Mutating an antibody Fv against a UBA/TS-N domain-containing protein from Eimeriorina

Target sequence: MPEEEETTEEGLAARLKKMSGKEKVAYWCNQLLKKYKREQKDSLRVCFTTIRTYCLNAKEHPLEEKYLKIRKENNAFKTRVLPFEGALSLLEVCGFKDNGGEFLIIEGQPDGFVLGQALKFIDVILQQL

Starting Fv, numbered sequentially along each chain: VH: QVQLVQSGAEVKKPGASVKVSCKASGYTFTSYRIHWVRQAPGQGLEWMGWINTNIGNTNYAQKFQGRVTMTRDTSISTAYMELSRLRSDDTAVYYCARATFILGKLTTIYFEYWGQGTLVTVSS VL: DIQMTQSPSSLSASVGDRVTITCRASQSIENDLNWYQQKPGKAPKLLIYAASKLQSGVPSRFSGSGSGTDFTLTISSLQPEDFATYYCQQDGTPEFTFGQGTKVEIK

Predicted starting complex, target first:
């Protein structure tokens, strides 16, 4: 990886645009760890576990619409995932995009490789949380 | 220094179970997954699964789902792999291995440290 | 799920030869490919991780290259202690898989 990027928003956006899906997954997983591991370890574990479930379901059931969307008003999503800055970005990299409606939705074919990378990195993280 | 020491060789009859131990030292046991890999005589390496040594959850290769159980005892830094309903083609050397990754640089997962292997022979 | 195919299955070479072993993944794994050396009666030993990164303590005559589906392990000048079987292993999916191995014999 290149040296650590400075905190400018312009520099971050440019760097993210150049990253592969795998690199974006690693980046957002690392950001969540850096910000929340020390003071919210148990809640962060629940967040990653919840994201893991979304990614696993989408990867294993790519033709079943119910597994390709997340209801934004779902209580578990709102309480486990939304409080963590970067969690939505991780889901977006995994394909769950906000289309302005009720759901974060993977449109079209899920990216099995990116979903697999998310599962790989989250399982490593859950070993350490 | 990191070390994984496995239990001794076993001879089993078809239909029995075997439980292999892997004692870890030289690192924080609960910080790294333990993987199990086997190798039949004259054959290649076959991944069997891993255990999260902190909370105990597992992920098994589909081939072994329903026959393999991986556990650990954190008080003695030891992982276990149990294979049930043994068949002659389960004869193999069984290895434990510690997976390594670099915190903050999530890249590849690789097996940096291995136990010495445990020969399990299944014969009548 | 992801199949790893090594070539050749075995080879014989002389001390000093350049040896090349290839590994092909059935689908892209980017650079999630590791190489191991195994001598008879011993556990495997990590040589290369992330396709091209040399593990600490491994002689510089070993190198790895490739990405996507095609990967290569090269021994630039074969030594007598390099008699062994070599395995590739992918970590690009949740179920890890190994290649079937390449046995290197020294003439």
């Amino acid at each position: 990886m290149p040296e650590e990027e400075e905190t400018t928003e312009e520099g971050l956006a440019a760097r993210l645009k150049k990253m592969s899906g795998k690199e974006k997954v690693a980046y957002w997983c690392n950001q969540l760890l850096k910000k929340y591991k020390r003071e919210q370890k148990d809640s962060l574990r629940v967040c990653f576990t919840t994201i893991r479930t979304y990614c696993l379901n989408a990867k294993e059931h790519p033709l079943e619409e119910k597994y390709l969307k997340i209801r934004k008003e779902n209580n578990a999503f709102k309480t486990r995932v939304l409080p963590f800055e970067g969690a939505l970005s991780l889901l977006e990299v995994c394909g769950f995009k906000d289309n302005g409606g009720e759901f974060l939705i993977i449109e079209g074919q899920p990216d099995g490789f990116v979903l697999g990378q998310a599962l790989k990195f989250i399982d490593v993280i859950l070993q350490q949380l | 220094q990191v070390q994984l020491v496995q239990s001794g060789a076993e001879v089993k009859k078809p239909g029995a179970s075997v439980k292999v131990s892997c004692k870890a030292s030289g690192y924080t046991f609960t910080s790294y997954r333990i993987h199990w890999v086997r190798q039949a005589p004259g054959q290649g390496l076959e991944w069997m699964g891993w255990i999260n040594t902190n909370i105990g959850n597992t992920n098994y290769a589909q081939k072994f789902q329903g026959r393999v159980t991986m556990t650990r005892d954190t008080s003695i830094s030891t992982a276990y792999m149990e294979l049930s309903r043994l068949r002659s083609d389960d004869t193999a050397v069984y290895y434990c291995a510690r997976a390594t990754f670099i915190l903050g640089k999530l890249t590849t997962i690789y097996f940096e440290y291995w136990g010495q292997g445990t020969l399990v022979t299944v014969s009548s | 799920d992801i199949q790893m195919t090594q070539s050749p299955s075995s080879l014989s070479a002389s001390v000093g030869d350049r040896v090349t072993i290839t590994c092909r993944a059935s689908q892209s794994i980017e650079n999630d490919l590791n190489w191991y050396q195994q001598k008879p009666g011993k556990a495997p030993k990590l040589l290369i991780y992330a396709a091209s990164k040399l593990q600490s303590g491994v002689p510089s005559r070993f190198s790895g290259s490739g990405s996507g589906t095609d990967f290569t392990l090269t021994i630039s000048s074969l030594q007598p202690e390099d008699f062994a079987t070599y395995y590739c292993q992918q970590d690009g999916t949740p179920e890890f898989t190994f290649g079937q191995g390449t046995k290197v014999e020294i003439k």

All structures and binding changes were predicted by computation, and none was confirmed by measurement.

1. Heavy-chain R33M on the target: a probable improvement, by prediction. In CDR-H1, R33 had rested against target Q127 and formed a backbone hydrogen bond with it. M33 kept both interactions and also packed against target D123 and V124, on the same helix. Methionine is flexible and uncharged, and it probably fitted the nonpolar surface around V124 better than arginine, whose charged tip is costly to bury. This mutant became the parent sequence.

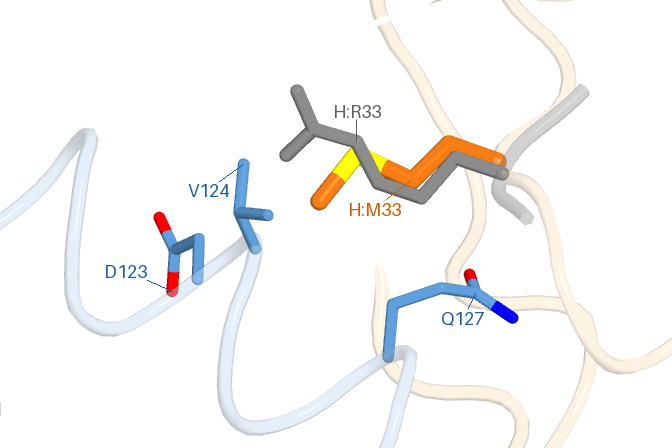
Heavy-chain R33M beside target D123, V124 and Q127, with the old side chain in gray, the new one in orange and target residues in blue. Each close-up shows one of several predicted models, with close polar atoms joined by dashes; the text counts only contacts that most of the models share.

2. Predicted binding with heavy-chain M33Y + L103T and light-chain T93N worsened sharply. Y33 still reached target D123 and Q127 but missed V124. In CDR-H3, L103 had covered target F121 and V124, whereas the smaller, polar T103 only grazed V124. Light-chain N93 traded packing on target F113 and G116 for a hydrogen bond to K59. Heavy-chain N52 also lost its hold on target L126 and Q127, and T53 its backbone bond to Q127. All three mutations gave up packing, so none could be singled out. The parent sequence was kept.

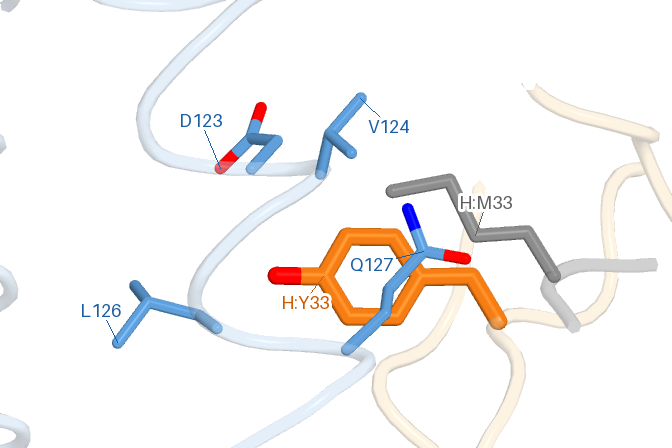
Heavy-chain M33Y with target D123, V124, L126 and Q127.

3. The computed binding outcome for heavy-chain N52H + T53Y and light-chain D91N + P94F, compared with the parent sequence, was a large loss. In CDR-H2, N52 had hydrogen-bonded to the target L126 backbone and T53 to Q127. H52 bonded to the target D123 backbone instead, and Y53 hardly reached Q127. In CDR-L3, the neutral N91 kept a backbone bond to target K120 but lost the salt bridge, while F94 lay on target L119 where proline had lain on G116. The binder shifted on the target, and heavy-chain M33, N54 and L103 lost contacts too. The larger rings may have displaced a closely fitted set of hydrogen bonds. Nothing was carried forward.

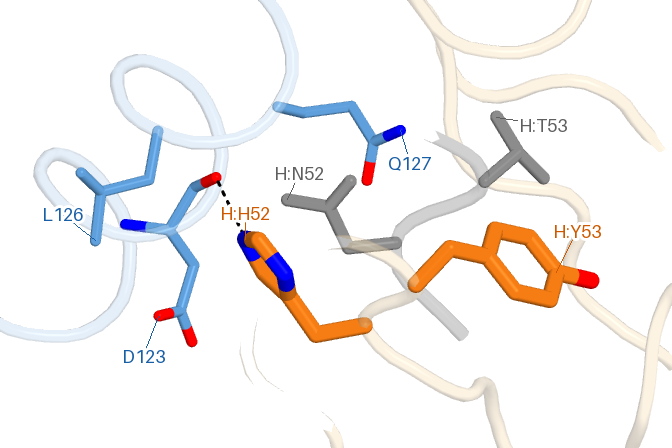
Heavy-chain N52H + T53Y with target D123, L126 and Q127.

4. Against the parent sequence, heavy-chain K105P likely lost on predicted binding. Neither lysine nor proline made a stable contact with the target from this CDR-H3 position, so the contacts did not explain the result. Proline restricts the backbone and may have disfavored the loop shape that its neighbors needed. K105 was retained.

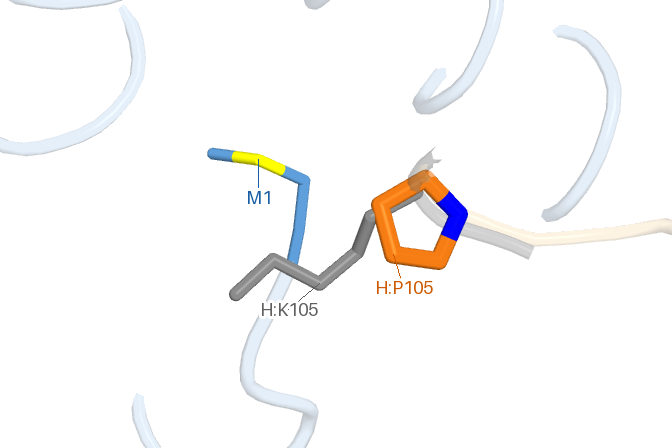
Heavy-chain K105P, with target M1 drawn.

5. Heavy-chain L103V + T107G and light-chain S28T + E30Y, checked in silico, looked like a major downgrade. The shorter V103 no longer reached target F121 or V124. G107 kept the backbone bond to target K120 but had no side chain to replace threonine's hydrogen bond to Q117 or its packing on F121. In CDR-L1, Y30 stayed on target F113 but lost the salt bridge to K22, and position 28 remained marginal. Heavy-chain F101 also came away from target Q128. Uncovering F121 and removing a charge pair were both plausible causes, and the mutant was dropped.

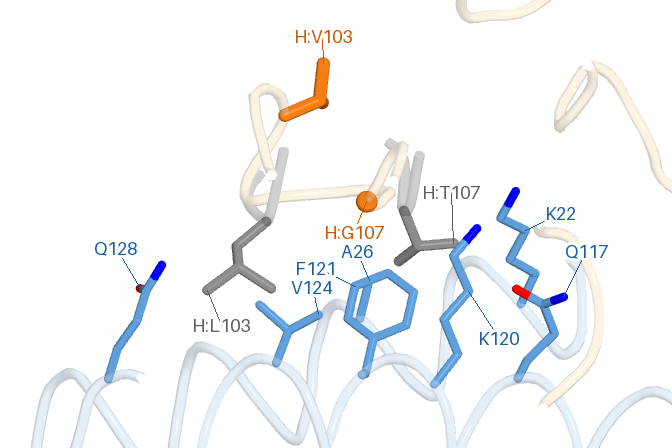
Heavy-chain T107G + L103V with target K22, A26, Q117, K120, F121, V124 and Q128.

6. Introducing heavy-chain Y32H + N54K + T107L raised the predicted affinity for the target. N54 had hydrogen-bonded to the backbone of target L129, and the longer K54 reached the backbones of Q127, Q128 and L129. Lysine suits the C-terminal end of a helix, where carbonyl oxygens lack partners. L107 gave up the hydrogen bond to target Q117, kept the backbone bond to K120, and packed across K120, F121 and V124. H32, like the tyrosine before it, only brushed target Q127. Elsewhere, heavy-chain L106 gained packing on target E23, while M33 lost it on D123 and L103 on V124. The contacts pointed to K54 and L107, though neither was tested alone. All three mutations entered the parent sequence.

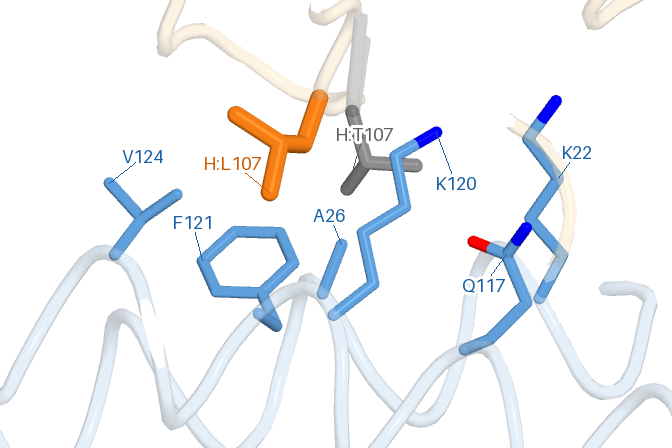
Heavy-chain T107L with target K22, A26, Q117, K120, F121 and V124.

7. Heavy-chain F101Y on the target: a probable wash in the predictions. F101, in CDR-H3, had packed against target V124 and Q128. Y101 kept only V124, and heavy-chain I109 slipped off that same valine. The added hydroxyl found no hydrogen-bond partner on the target, and either ring seemed to serve about equally. The parent sequence stayed unchanged.

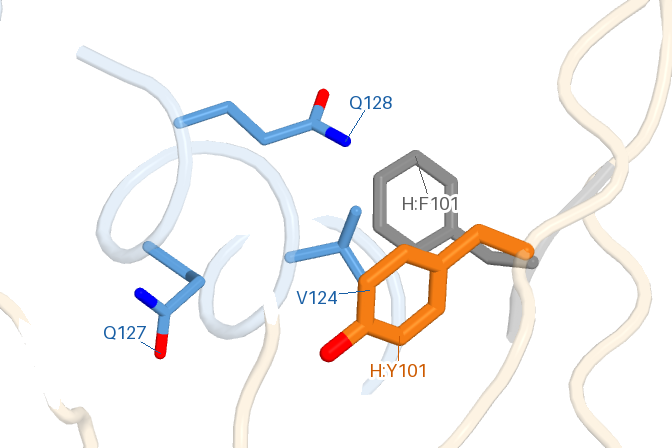
Heavy-chain F101Y with target V124, Q127 and Q128.

8. Predicted binding with heavy-chain F101Y + L103F + L106V and light-chain G92A improved. L103 had been touching only target F121, and the larger F103 covered both F121 and V124. A92, in CDR-L3, kept glycine's backbone bond to target Q117 and added a methyl group against F113. Y101 and V106 made the same contacts as their predecessors, with target V124 and Q128 and with K22 and E23, respectively. Heavy-chain M33 regained target D123. In exchange, heavy-chain I109 left target V124, light-chain D32 lost its salt bridge to K120, and light-chain P94 lost a backbone bond to K59. Since F101Y alone had been neutral, the added nonpolar packing from F103 and A92 was the likelier explanation. All four mutations were carried forward.

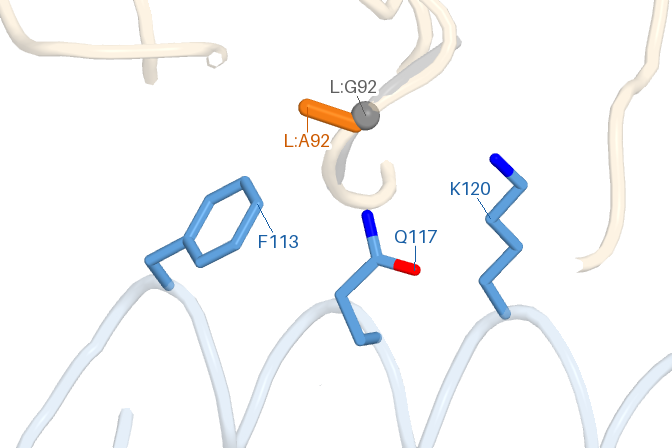
Light-chain G92A with target F113, Q117 and K120.

9. The modelled binding outcome for heavy-chain I109V, relative to the parent sequence, was a wash. Both side chains packed against target K120 from CDR-H3. Valine is one methylene smaller, and that carbon apparently contributed little here. I109 was kept.

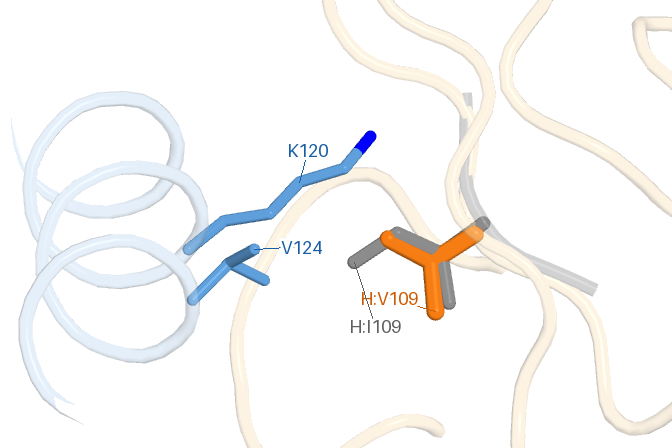
Heavy-chain I109V with target K120 and V124.

10. Against the parent sequence, heavy-chain S31V + L107I and light-chain E30R + F96V likely lost heavily on predicted binding. I107 reproduced the contacts of leucine. R30 stayed on target F113, but replaced a salt bridge to K22 with a positive charge that would tend to repel it, and light-chain N31 lost its hydrogen bond to that lysine. V31 lost serine's backbone bond to target Q128, and V96 gave up a faint contact with K120. Heavy-chain K54 lost its bond to target Q127 and light-chain T93 left G116, although heavy-chain I109 returned to V124. The charge reversal was a plausible main cause but was not isolated. The mutant was set aside.

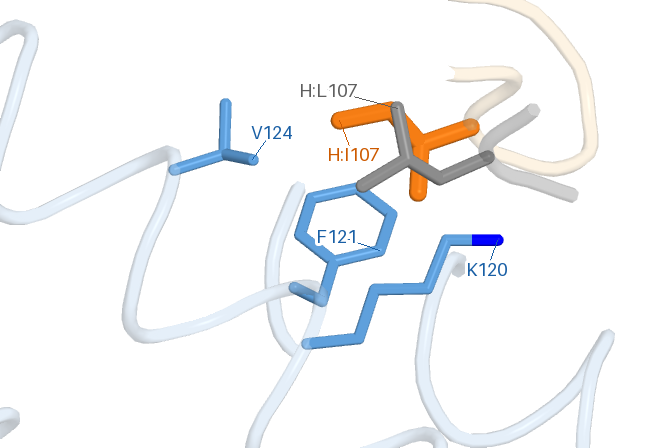
Heavy-chain L107I with target K120, F121 and V124.

11. Light-chain S28L, checked in silico, looked like a wash. Serine and leucine both only skimmed target F113, and light-chain P94 lost its packing on target G116. This CDR-L1 position seemed too peripheral for a larger nonpolar side chain to add much. S28 stayed in the parent sequence.

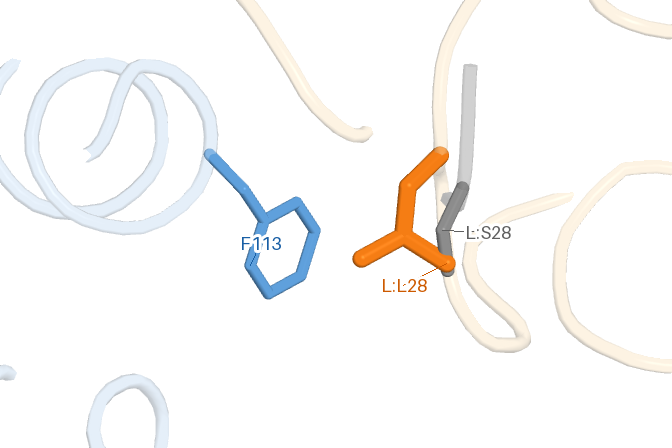
Light-chain S28L with target F113.

12. Introducing heavy-chain M33G + K105R and light-chain D32F + P94L lowered the predicted affinity. G33 kept the backbone bond to target Q127 but lost all of methionine's packing. In CDR-L1, D32 had formed a salt bridge with target K22 and a hydrogen bond to Q117, and F32 replaced these with packing on K22, F113 and Q117. L94 kept target L119 and K120 but not G116. Nearby, light-chain N31, A92 and T93 lost contacts with target K22, F113 and G116, respectively. R105 did gain a salt bridge to target E23, but this apparently could not offset the losses. None of the mutations was kept.

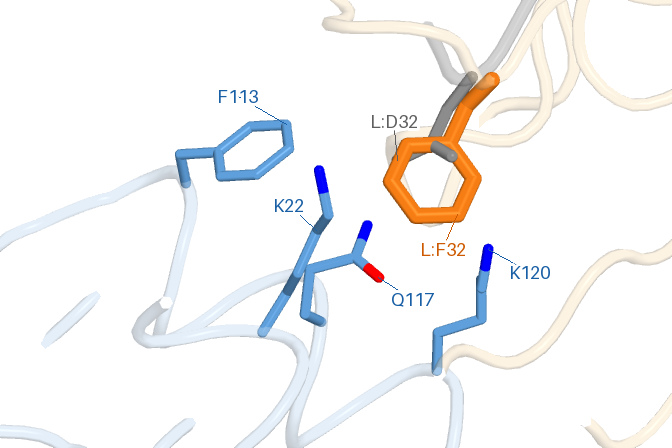
Light-chain D32F with target K22, F113, Q117 and K120.

13. Heavy-chain N59D + Y101V + L107V and light-chain S28L on the target: a probable impairment, as modelled. V101 no longer reached target Q128, and V107 no longer reached V124. D59, in CDR-H2, formed a salt bridge with target R52 but sat close to the like-charged D123. L28 now packed on target F113, though it had been neutral alone. Light-chain D32 regained its salt bridge to target K120, while heavy-chain K54 lost packing on L129 and V106 on E23. Thinner coverage of the helix, perhaps with repulsion from D123, seemed to outweigh the new charge pairs. The parent sequence was retained.

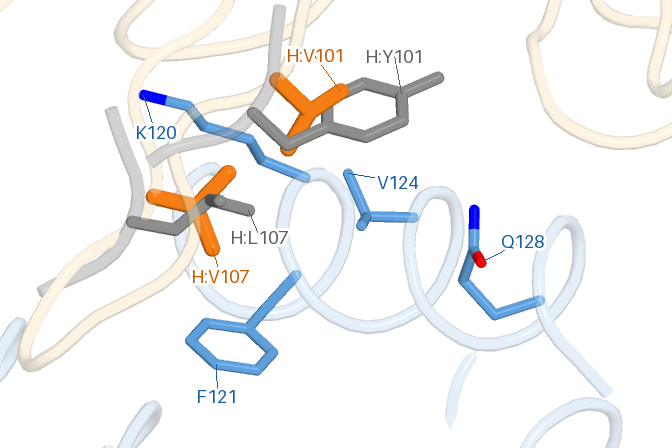
Heavy-chain L107V + Y101V with target K120, F121, V124 and Q128.

14. Predicted binding with heavy-chain Y101E + G104A and light-chain T93V worsened greatly. E101 lost target Q128 and put a charge beside the nonpolar V124. A104, like glycine, scarcely met target N30, but may have constrained CDR-H3. V93 left target K59 and packed on F113, G116 and Q117. Heavy-chain W50 and N52 gained hydrogen bonds to target D123, and K54 gained packing on Q127. However, N52 lost its bond to target L126, and heavy-chain S31 and K54 lost theirs to Q128. The loosened hold on the helix end may have mattered most. The mutant was discarded.

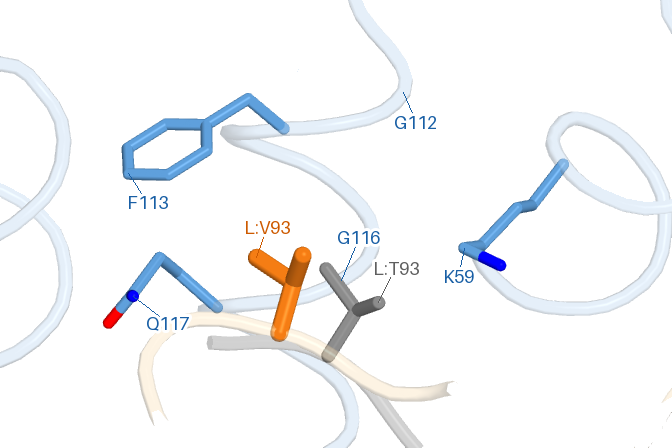
Light-chain T93V with target K59, G112, F113, G116 and Q117.

15. The computed binding outcome for heavy-chain K105L + L107F and light-chain E30L + A92V, measured against the parent sequence in the models, was a large loss. F107 kept leucine's contacts and added a backbone bond to target K22, L105 packed on target A26, and heavy-chain F103 reached I125. However, L30 lost the salt bridge to target K22 and the packing on F113, and the bulkier V92 lost the backbone bond to Q117. Light-chain N31 no longer bonded to target K22, and heavy-chain V106 left K22 and E23. Added nonpolar contact apparently did not replace these interactions, and the parent sequence stood.

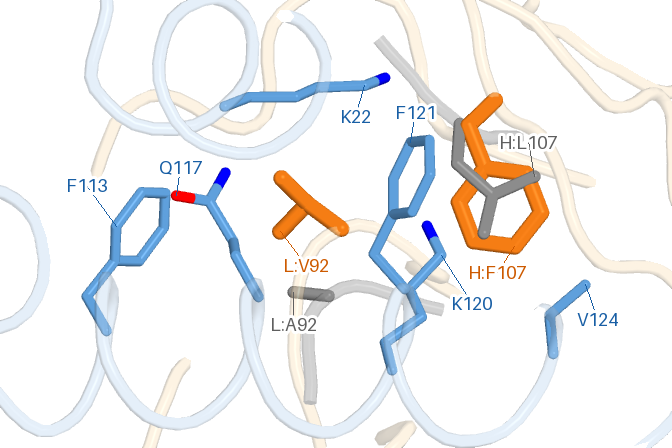
Heavy-chain L107F and light-chain A92V with target K22, F113, Q117, K120, F121 and V124.

16. Against the parent sequence, heavy-chain I51L + N59G + L107Y and light-chain E30I likely lost on predicted binding. CDR-H2 positions 51 and 59 remained marginal. Y107 hydrogen-bonded to target N30 and kept F121 and the backbone bond to K120, but stopped packing on K120 and V124. I30 lost the salt bridge to target K22 and the contact with F113. Heavy-chain W50 gained contacts with target L119 and D123, and K54 moved its packing from L129 to Q127, while N52 lost its bond to L126 and F103 left F121. The changes at 107 and 30 were the likeliest causes, and the mutant was not kept.

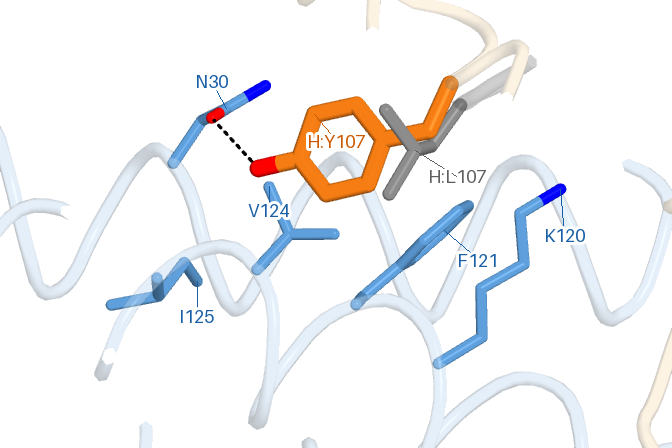
Heavy-chain L107Y with target N30, K120, F121, V124 and I125.

The best design overall was mutant 8, with heavy-chain Y32H + R33M + N54K + F101Y + L103F + L106V + T107L and light-chain G92A. It was predicted to bind far better than the starting Fv, and its interface was modelled with confidence.

Final sequence: VH: QVQLVQSGAEVKKPGASVKVSCKASGYTFTSHMIHWVRQAPGQGLEWMGWINTKIGNTNYAQKFQGRVTMTRDTSISTAYMELSRLRSDDTAVYYCARATYIFGKVLTIYFEYWGQGTLVTVSS VL: DIQMTQSPSSLSASVGDRVTITCRASQSIENDLNWYQQKPGKAPKLLIYAASKLQSGVPSRFSGSGSGTDFTLTISSLQPEDFATYYCQQDATPEFTFGQGTKVEIK

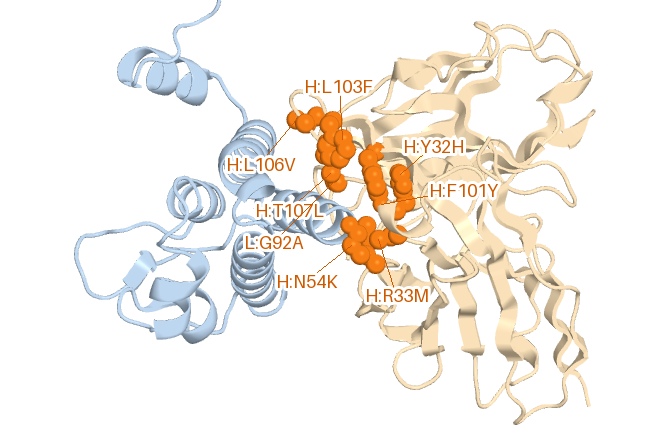
The whole final complex, with the target in pale blue, the binder in pale orange and side chains that differ from the start as orange spheres.

The predictions favored a binder that covered the target's C-terminal helix with nonpolar side chains and held its end with hydrogen bonds. Target F121 and V124 were best served by heavy-chain M33, F103 and L107, with an aromatic ring at 101. Only the benefit of M33 was shown in isolation. At target L126 to L129, the models favored small polar residues at heavy-chain 31, 52 and 53 and a lysine at 54. On the light-chain side, they favored acidic E30 and D32 for target K22, D91 for K120, and a small A92 against F113. Heavy-chain 109 tolerated valine and light-chain 28 tolerated leucine, without predicted gain.

The predictions disfavored proline at heavy-chain 105 and, always in combination with other mutations, smaller side chains at heavy-chain 33, 101, 103 or 107, rings at 52 and 53, and removal of the light-chain acids. Every mutant that replaced light-chain E30 fared worse, and new salt bridges to target E23 or R52 did not rescue mutants that had given up packing on the helix.